Researcher: The target is a SiaC family regulatory phosphoprotein domain-containing protein from Crocinitomicaceae. Every structure and every verdict on binding here is computed, not measured in an experiment.

Target sequence: MNEFKTDGTPKTPSISGEVENGQISIKGICIPEDARNFFLPFRDWLLEFTEYTSNKINVEVDLEYFNTSTSNILLDVFKHLHRTAQSKEVSITWVYEEDDVDMKEVGEDYQIMVGDIIELKSKSILN

Starting binder sequence: SAEERRAIAVELFREFQSILIAGMRRLAQEMAATDDEEETEELQQAFLEYYAEQEKPIIRLYDEQ

The predicted pose of the binder on its target:
Amino acid sequence: MNEFKTDGTPKTPSISGEVENGQISIKGICIPEDARNFFLPFRDWLLEFTEYTSNKINVEVDLEYFNTSTSNILLDVFKHLHRTAQSKEVSITWVYEEDDVDMKEVGEDYQIMVGDIIELKSKSILN
Amino acid sequence: SAEERRAIAVELFREFQSILIAGMRRLAQEMAATDDEEETEELQQAFLEYYAEQEKPIIRLYDEQ
């Protein structure tokens, strides 16, 4: 199957999915007015990839801003990955800037809603 | 200036995001209180309906900058 890639814009993240190493990344600002439409190609690709691959699946989410519909779509994505983790090795990393208490809280809330498959990782705002 | 208007729009969105994040904490607590998958889906849908309508004008203002 083909790799996945979209370039970031001022209001939508960059998204990449590397088939050979199972590395998936969602990074940037995510405030699309029609988040379902924006994410549909990625969701279709992910559903195929999680069924196809025999590799570890590692998803890193590093968002600066997000809107309500994005938060809801990410929850659905994380639930799918949690179900996939029953038969495959899956990890999800929620990245937040070290002084961003609110974004850390979002990661904690996803851990409550989905499970410990979601791990929190701080990053330095200076690097 | 256009740069100042964009900064104001970003600030308004950050304020809404704080409200959204508080709503996500409540959603997480409500979902943790039930084992019923149908109930968790209903809670998630109600959350989406409530918060998405309130943020649409803010997103449009951000886009206009």

What happens to binding if we go with A28E, on the binder's first helix?

Modeller: It is predicted to get weaker. In the starting design, Ala28 nestles against the target's Asp109, Ile112 and Met113. Glu28 gives up all three, touching Leu75 and forming a salt bridge with Lys79 instead, and the whole binder shifts its pose. The likely reason is that a larger, charged side chain doesn't suit a spot that held a small, greasy one. The starting design stays the best so far.

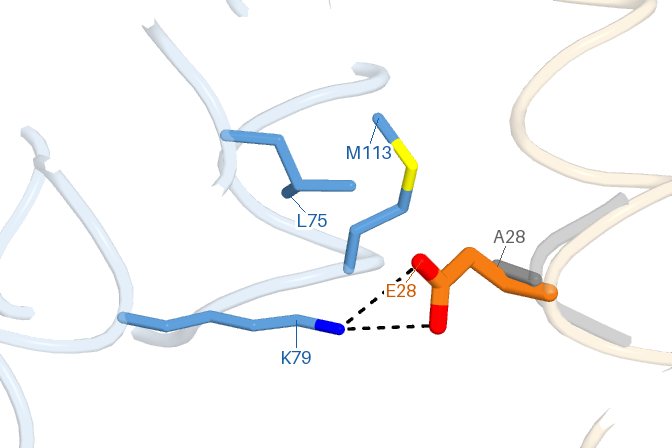
A28E, with the old side chain in gray, the new one in orange and the target's Leu75, Lys79 and Met113 in blue. In every panel, a dashed line is a polar contact in that particular model; the text counts only contacts that most of the models share.

Researcher: Does A52N, on the second helix, improve binding to the target?

Modeller: Yes, according to the prediction. Ala52 rests on the target's Thr68, and Asn52 does the same. Nearby, binder Glu55 gains an H-bond to target Asn67, while binder Phe47 loses its contact with Thr68. A polar side chain probably sits comfortably beside a polar threonine, though the contacts explain the gain only in part. The mutation is carried forward.

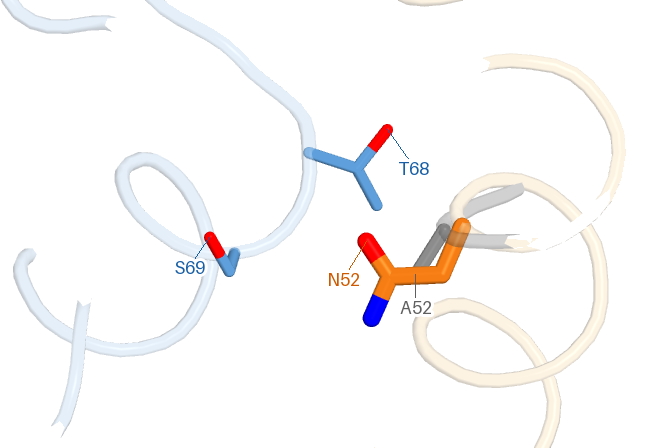
A52N beside the target's Thr68 and Ser69.

Researcher: True or false: relative to the best design so far, Q17R with K56E would favor binding.

Modeller: False; the pair is expected to disfavor it. Gln17, on helix 1, touches the target's Tyr65 and Phe66, and its side chain H-bonds to the backbone of Phe66. Arg17 keeps the Tyr65 contact and gains a salt bridge with target Asp100, but loses that H-bond. Position 56, on helix 2, has no steady target contact with either residue. Perhaps the new charge pairing doesn't repay the lost H-bond, but two mutations came together, so neither can be blamed alone. Gln17 and Lys56 stay.

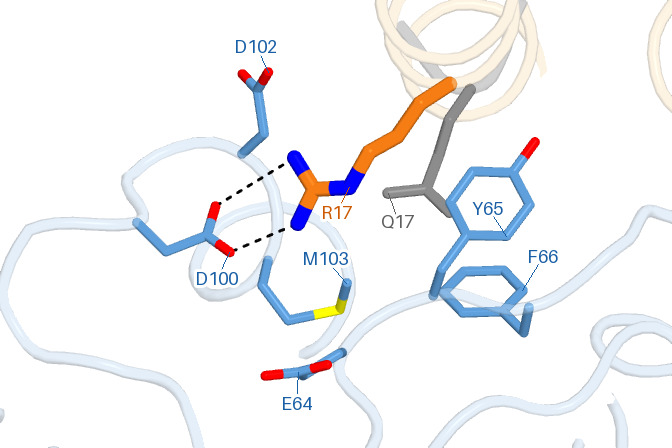
Q17R near the target's Glu64, Tyr65, Phe66, Asp100, Asp102 and Met103.

Researcher: Rate R14W, F16Q and I21K, all on helix 1, as positive, negative or null for affinity.

Modeller: Positive, most likely. Arg14 had an H-bond to the target's Tyr65; Trp14 packs against Tyr65 and Glu64 instead. Position 16 has only marginal contact before and after. Ile21 lay against Asp102 and Val106, and Lys21 still reaches both, adding Met103 and a salt bridge with Asp100. An aromatic residue against a tyrosine and a lysine among acids are both sensible chemistry, but this variant can't divide the credit. All three mutations join the best design so far.

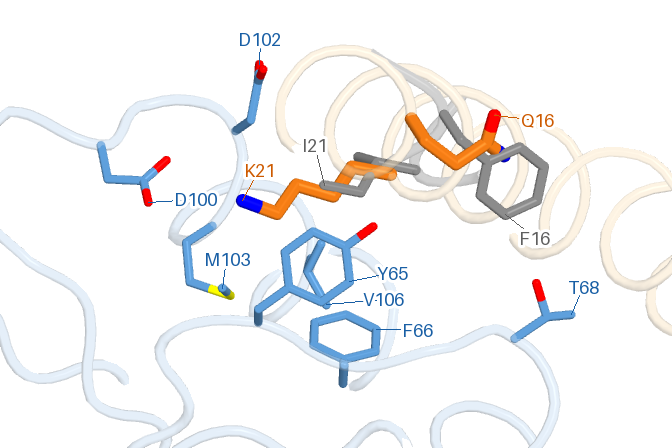
F16Q and I21K near the target's Tyr65, Phe66, Thr68, Asp100, Asp102, Met103 and Val106.

Researcher: What happens to binding if we go with I59V, on helix 2?

Modeller: Nothing much; it is predicted to stay roughly unchanged. Ile59 touches the target's Ile31, and the shorter Val59 makes no steady contact. Elsewhere, Trp14 loses Glu64 and Lys21 loses its salt bridge with Asp100. Since valine is also greasy and only slightly smaller, the swap is probably mild. With no gain, Ile59 remains.

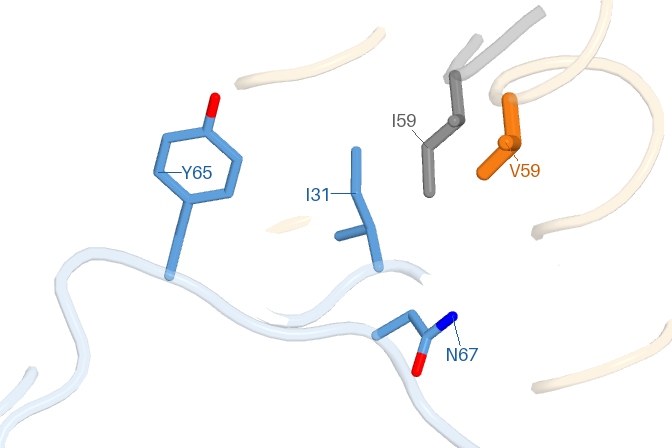
I59V near the target's Ile31, Tyr65 and Asn67.

Researcher: Does combining W14R, S18R and I59V improve binding to the target?

Modeller: No, it is predicted to make binding far worse. Arg14 recovers the H-bond to the target's Tyr65 in place of tryptophan's packing on Tyr65 and Glu64. Ser18, on helix 1, only grazes Asp102, and Arg18 finds no steady partner. Val59 again makes no steady contact. Lys21 also loses its salt bridge with Asp100. As I59V alone is roughly neutral, suspicion falls on the two arginines, perhaps because losing the large aromatic at 14 costs packing, but they aren't separated here. The best design so far is unchanged.

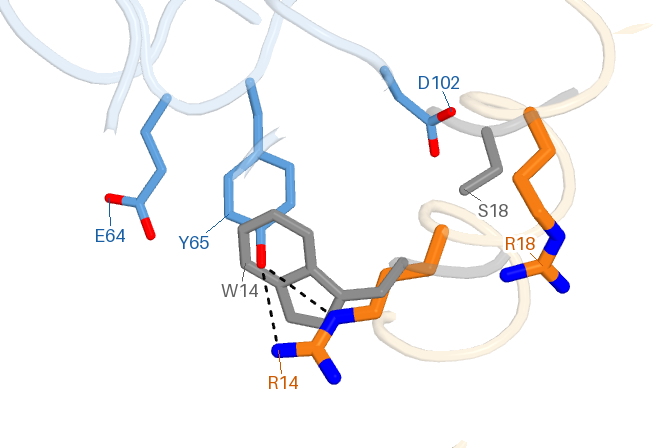
W14R and S18R near the target's Glu64, Tyr65 and Asp102.

Researcher: True or false: F13L with Q17R, both on helix 1, would favor binding.

Modeller: False; the model expects binding to be far weaker. Phe13 packs on the target's Ile31 and Tyr65, and Leu13 keeps only Tyr65. Arg17 again trades the H-bond to Phe66's backbone for a salt bridge with Asp100. Trp14 loses its packing on Glu64 and Tyr65, while Lys21 swaps Asp100 for Asp102 and Glu105. A smaller, non-aromatic residue at 13 may leave that area underfilled, though the pair doesn't show which mutation matters more. Both are dropped.

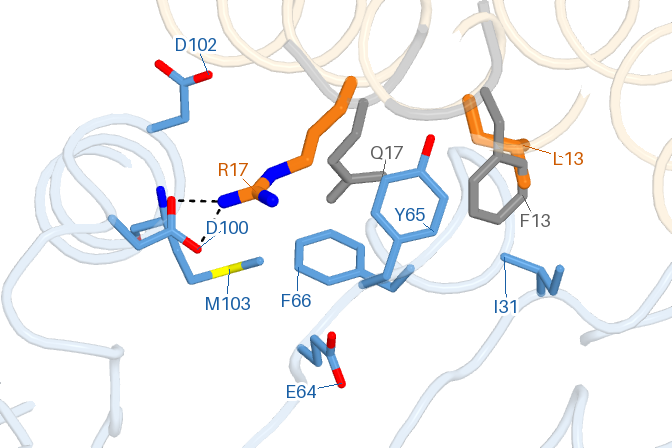
F13L and Q17R near the target's Ile31, Glu64, Tyr65, Phe66, Asp100, Asp102 and Met103.

Researcher: Rate F13H on its own: positive, negative or null for affinity?

Modeller: Negative, most likely, and by a wide margin. Curiously, His13 keeps the contacts Phe13 had with the target's Ile31 and Tyr65, including the backbone H-bond to Tyr65. The losses are elsewhere: Arg25 drops an H-bond to Glu105's backbone, and Ile59 leaves Ile31. The contacts at 13 don't explain the result; histidine being more polar than phenylalanine might. Phe13 stays.

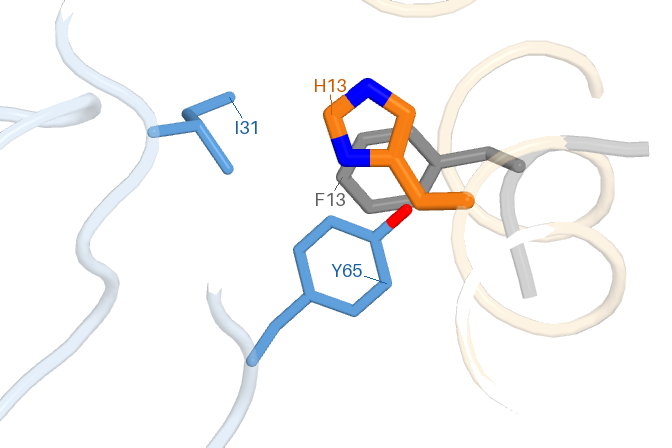
F13H beside the target's Ile31 and Tyr65.

Researcher: What happens to binding if we go with Q44K, I59N and D63L, all on helix 2?

Modeller: It is predicted to become far weaker. Gln44 packs on the target's Asn72 and Leu75. Lys44 keeps Leu75 and gains a salt bridge with Asp76, but its charge sits close to Lys79, which is also positive. Asn59 makes only marginal contacts, and Leu63 gives up Asp63's salt bridge with Lys11 while still touching Lys11 and Ile31. Charge repulsion at 44 and the lost charge pair at 63 are plausible costs, but the three can't be told apart. None is kept.

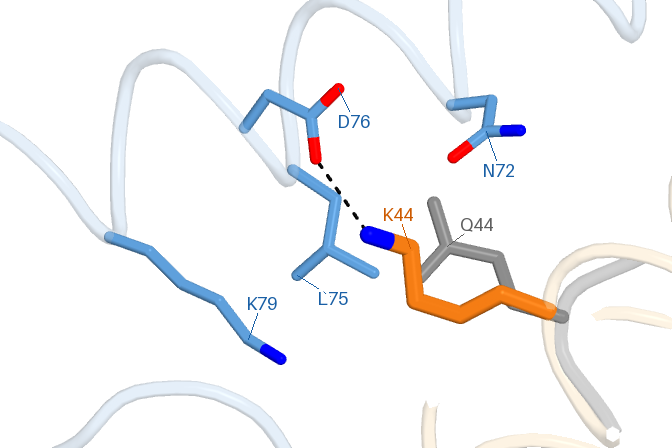
Q44K near the target's Asn72, Leu75, Asp76 and Lys79.

Researcher: Does M24I on helix 1, together with D63N on helix 2, improve binding to the target?

Modeller: Yes, it is predicted to. Met24 touches the target's Phe66, Ser71, Val106 and Tyr110, whereas Ile24 keeps only Phe66 and Val106. Asn63 still touches Lys11 but no longer has aspartate's salt bridge. On paper that is a loss of contacts, so they don't explain the gain. All one can say is that isoleucine remains greasy against greasy neighbors and asparagine remains polar beside a lysine. The pair is carried forward, with the credit undivided.

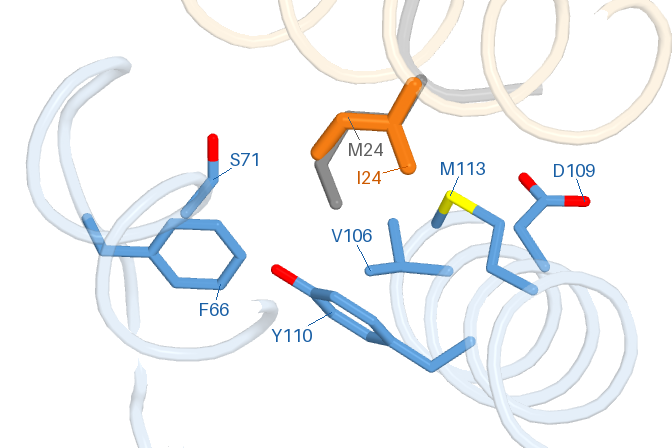
M24I near the target's Phe66, Ser71, Val106, Asp109, Tyr110 and Met113.

Researcher: True or false: relative to this new best, Q17R with I59V would favor binding.

Modeller: False; it is expected to disfavor binding strongly. Arg17 gains the salt bridge with the target's Asp100 and loses the H-bond to Phe66's backbone. Val59 packs on Glu33, where Ile59 had only marginal contacts. Arg25 loses two H-bonds, to Glu105's backbone and to Asp109. The likeliest reading is that the charge gained at 17 doesn't pay for the H-bonds lost, though the mutations are paired. The best design so far stands.

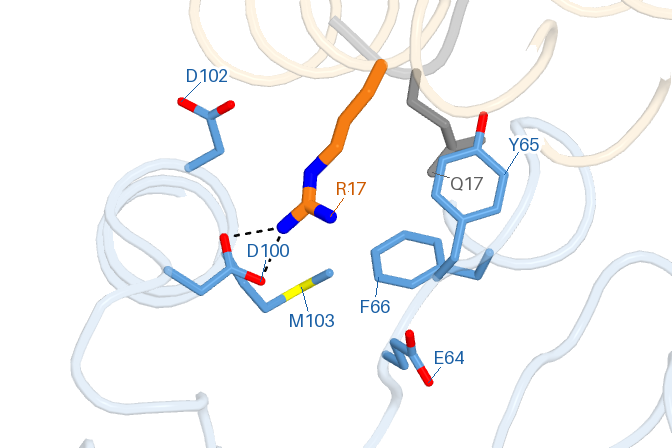
Q17R near the target's Glu64, Tyr65, Phe66, Asp100, Asp102 and Met103, from the variant with I59V.

Researcher: Rate Q17R, R26E and Q65N together: positive, negative or null?

Modeller: Negative, most likely, and strongly so. Arg17 now has salt bridges with both Asp100 and Asp102 of the target, yet the H-bond to Phe66's backbone is gone, as are Arg25's H-bonds to Glu105's backbone and Asp109. Residue 26, on helix 1, and residue 65, in the end loop, have no steady target contact before or after. That points toward position 17, without proving it. All three mutations are set aside.

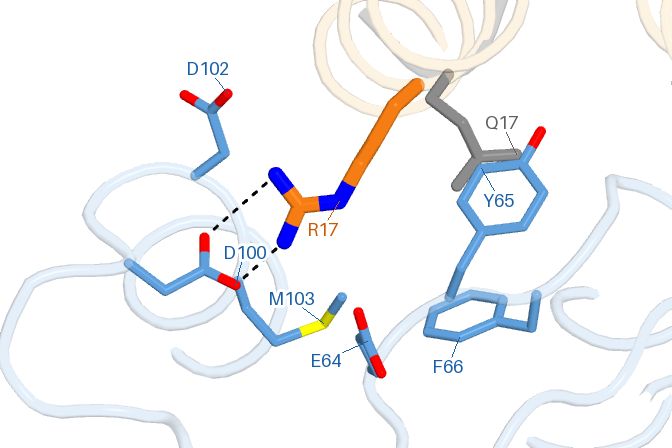
Q17R near the target's Glu64, Tyr65, Phe66, Asp100, Asp102 and Met103, from the variant with R26E and Q65N.

Researcher: What happens to binding if we go with F13L and I59V?

Modeller: It is predicted to get far weaker. Leu13 holds on to the target's Tyr65 but loses Ile31. Val59 makes only marginal contacts, much as Ile59 did. Gln17 changes partner as well, from Phe66's backbone to Tyr65. Leucine's smaller, non-aromatic side chain is the likelier problem, but the two changes are still combined. Phe13 and Ile59 stay.

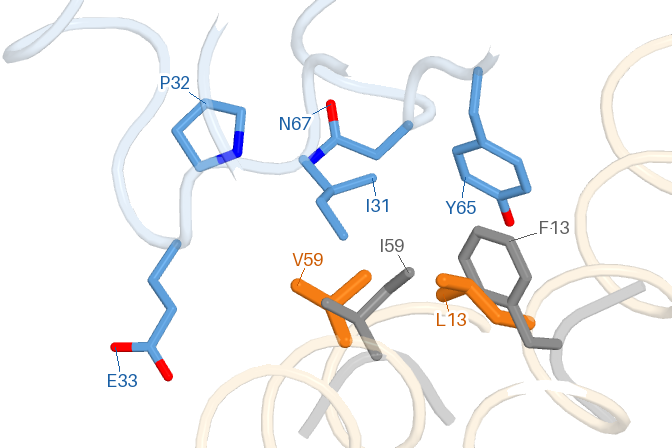
F13L and I59V near the target's Ile31, Pro32, Glu33, Tyr65 and Asn67.

Researcher: Does Q17R by itself improve binding to the target?

Modeller: No, it is predicted to make binding far worse, and this time nothing else is changed. Arg17 makes a salt bridge with the target's Asp100, packs on Tyr65 and H-bonds to Glu64's backbone. Against that, the H-bond to Phe66's backbone goes, Trp14 leaves Tyr65, and Arg25 loses its H-bonds to Glu105's backbone and Asp109. A bulky charge seems to disturb neighbors that the neutral glutamine leaves in place. Gln17 stays.

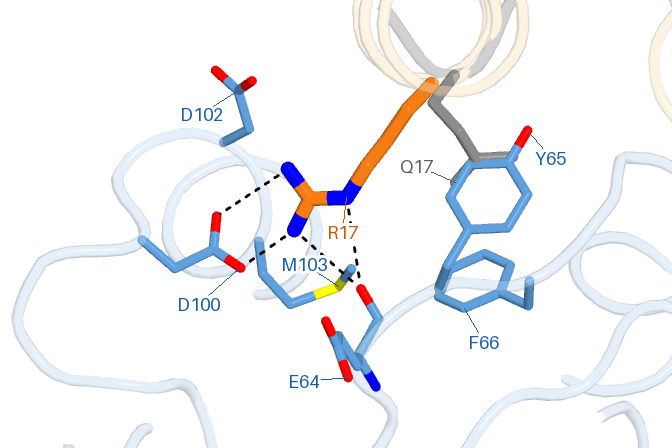
Q17R alone, near the target's Glu64, Tyr65, Phe66, Asp100, Asp102 and Met103.

Researcher: True or false: Q65N alone would favor binding.

Modeller: False; binding is predicted to be about the same. Neither Gln65 nor Asn65, at the binder's loose end, has a steady target contact, and the two are chemically alike. Gln65 is retained.

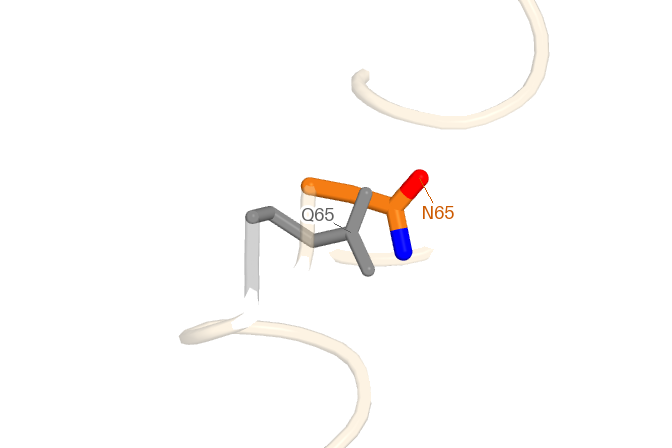
Q65N, with no target residue close enough to be drawn.

Researcher: Rate F13L alone: positive, negative or null for affinity?

Modeller: Negative, most likely, and by a large margin. Leu13 still packs on the target's Tyr65 and gains a backbone H-bond to it, but loses Ile31. With the mutation isolated, the inference is firmer: this spot favors phenylalanine's larger aromatic side chain. Phe13 stays.

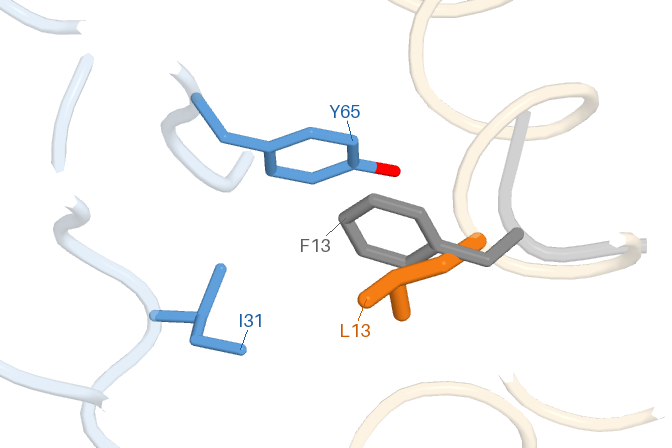
F13L beside the target's Ile31 and Tyr65.

Researcher: What happens to binding if we go with Q17R and L48F?

Modeller: It is predicted to become far weaker. Arg17 pairs with the target's Asp100 and Asp102 but loses Phe66's backbone, and Arg25 again loses its H-bonds to Glu105's backbone and Asp109. Phe48, on helix 2, keeps leucine's contacts with Ser69 and Asn72. Q17R is enough to account for the drop, so L48F's own effect stays unknown. Neither is adopted.

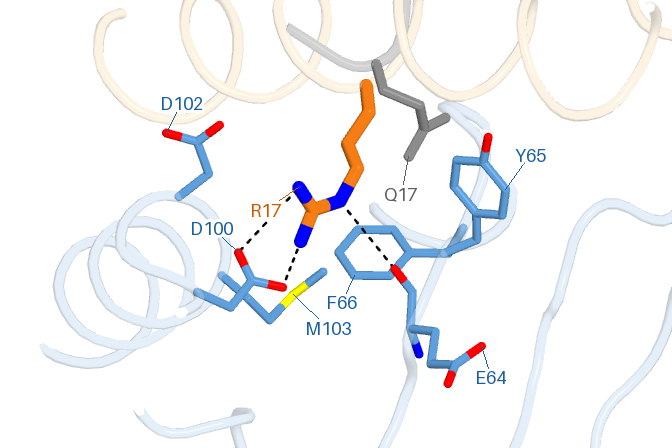
Q17R near the target's Glu64, Tyr65, Phe66, Asp100, Asp102 and Met103, from the variant with L48F.

Researcher: So which design ends up best?

Modeller: The one reached with M24I and D63N, which also carries A52N, R14W, F16Q and I21K. It is predicted to bind far better than the starting design.

Final binder sequence: SAEERRAIAVELFWEQQSILKAGIRRLAQEMAATDDEEETEELQQAFLEYYNEQEKPIIRLYNEQ

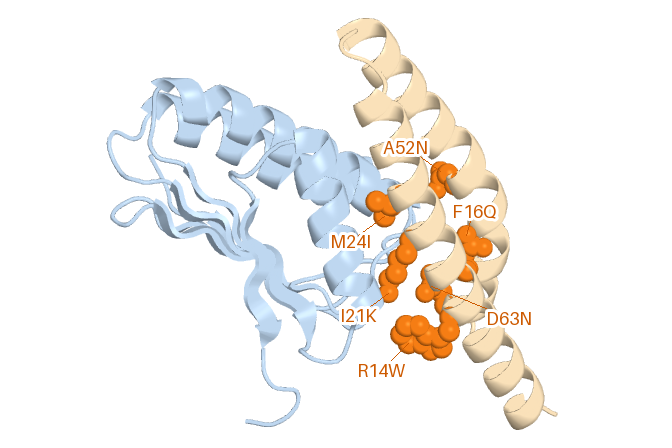
The whole final complex, target in pale blue and binder in pale orange, with the side chains that differ from the start as orange spheres.

Researcher: What does this target want from a binder?

Modeller: On helix 1, the predictions favor phenylalanine at 13, against the target's Ile31 and Tyr65; leucine and histidine each fail there alone. They favor a neutral glutamine at 17, H-bonded to Phe66's backbone. Arginine there loses that bond every time, and its salt bridges with nearby acids never rescue it. Position 28 wants something small beside Asp109, Ile112 and Met113, not a glutamate.

Trp14 on Tyr65, Lys21 by Asp102 and greasy Ile24 on Phe66 and Val106 all belong to the best design, but they arrived in groups, so their separate worth is unproven. Arg25, paired with Glu105 and Asp109, looks important but was never mutated.

On helix 2, asparagine at 52 is favored beside Thr68. Gln44 H-bonds to Asn72, Asp76 and Lys79, and a lysine there appears only in a failed trio. Glu55 H-bonds to Thr68 and is untested. Asn63 by Lys11 came in with M24I, so its share is uncertain. Position 59 tolerates valine in the one variant that isolates it, and position 65 hardly matters.

The broader lesson is to avoid adding charge just because an opposite charge is nearby. Lys21 came in with a gain, but Arg17 shows that a new salt bridge can cost more than it brings.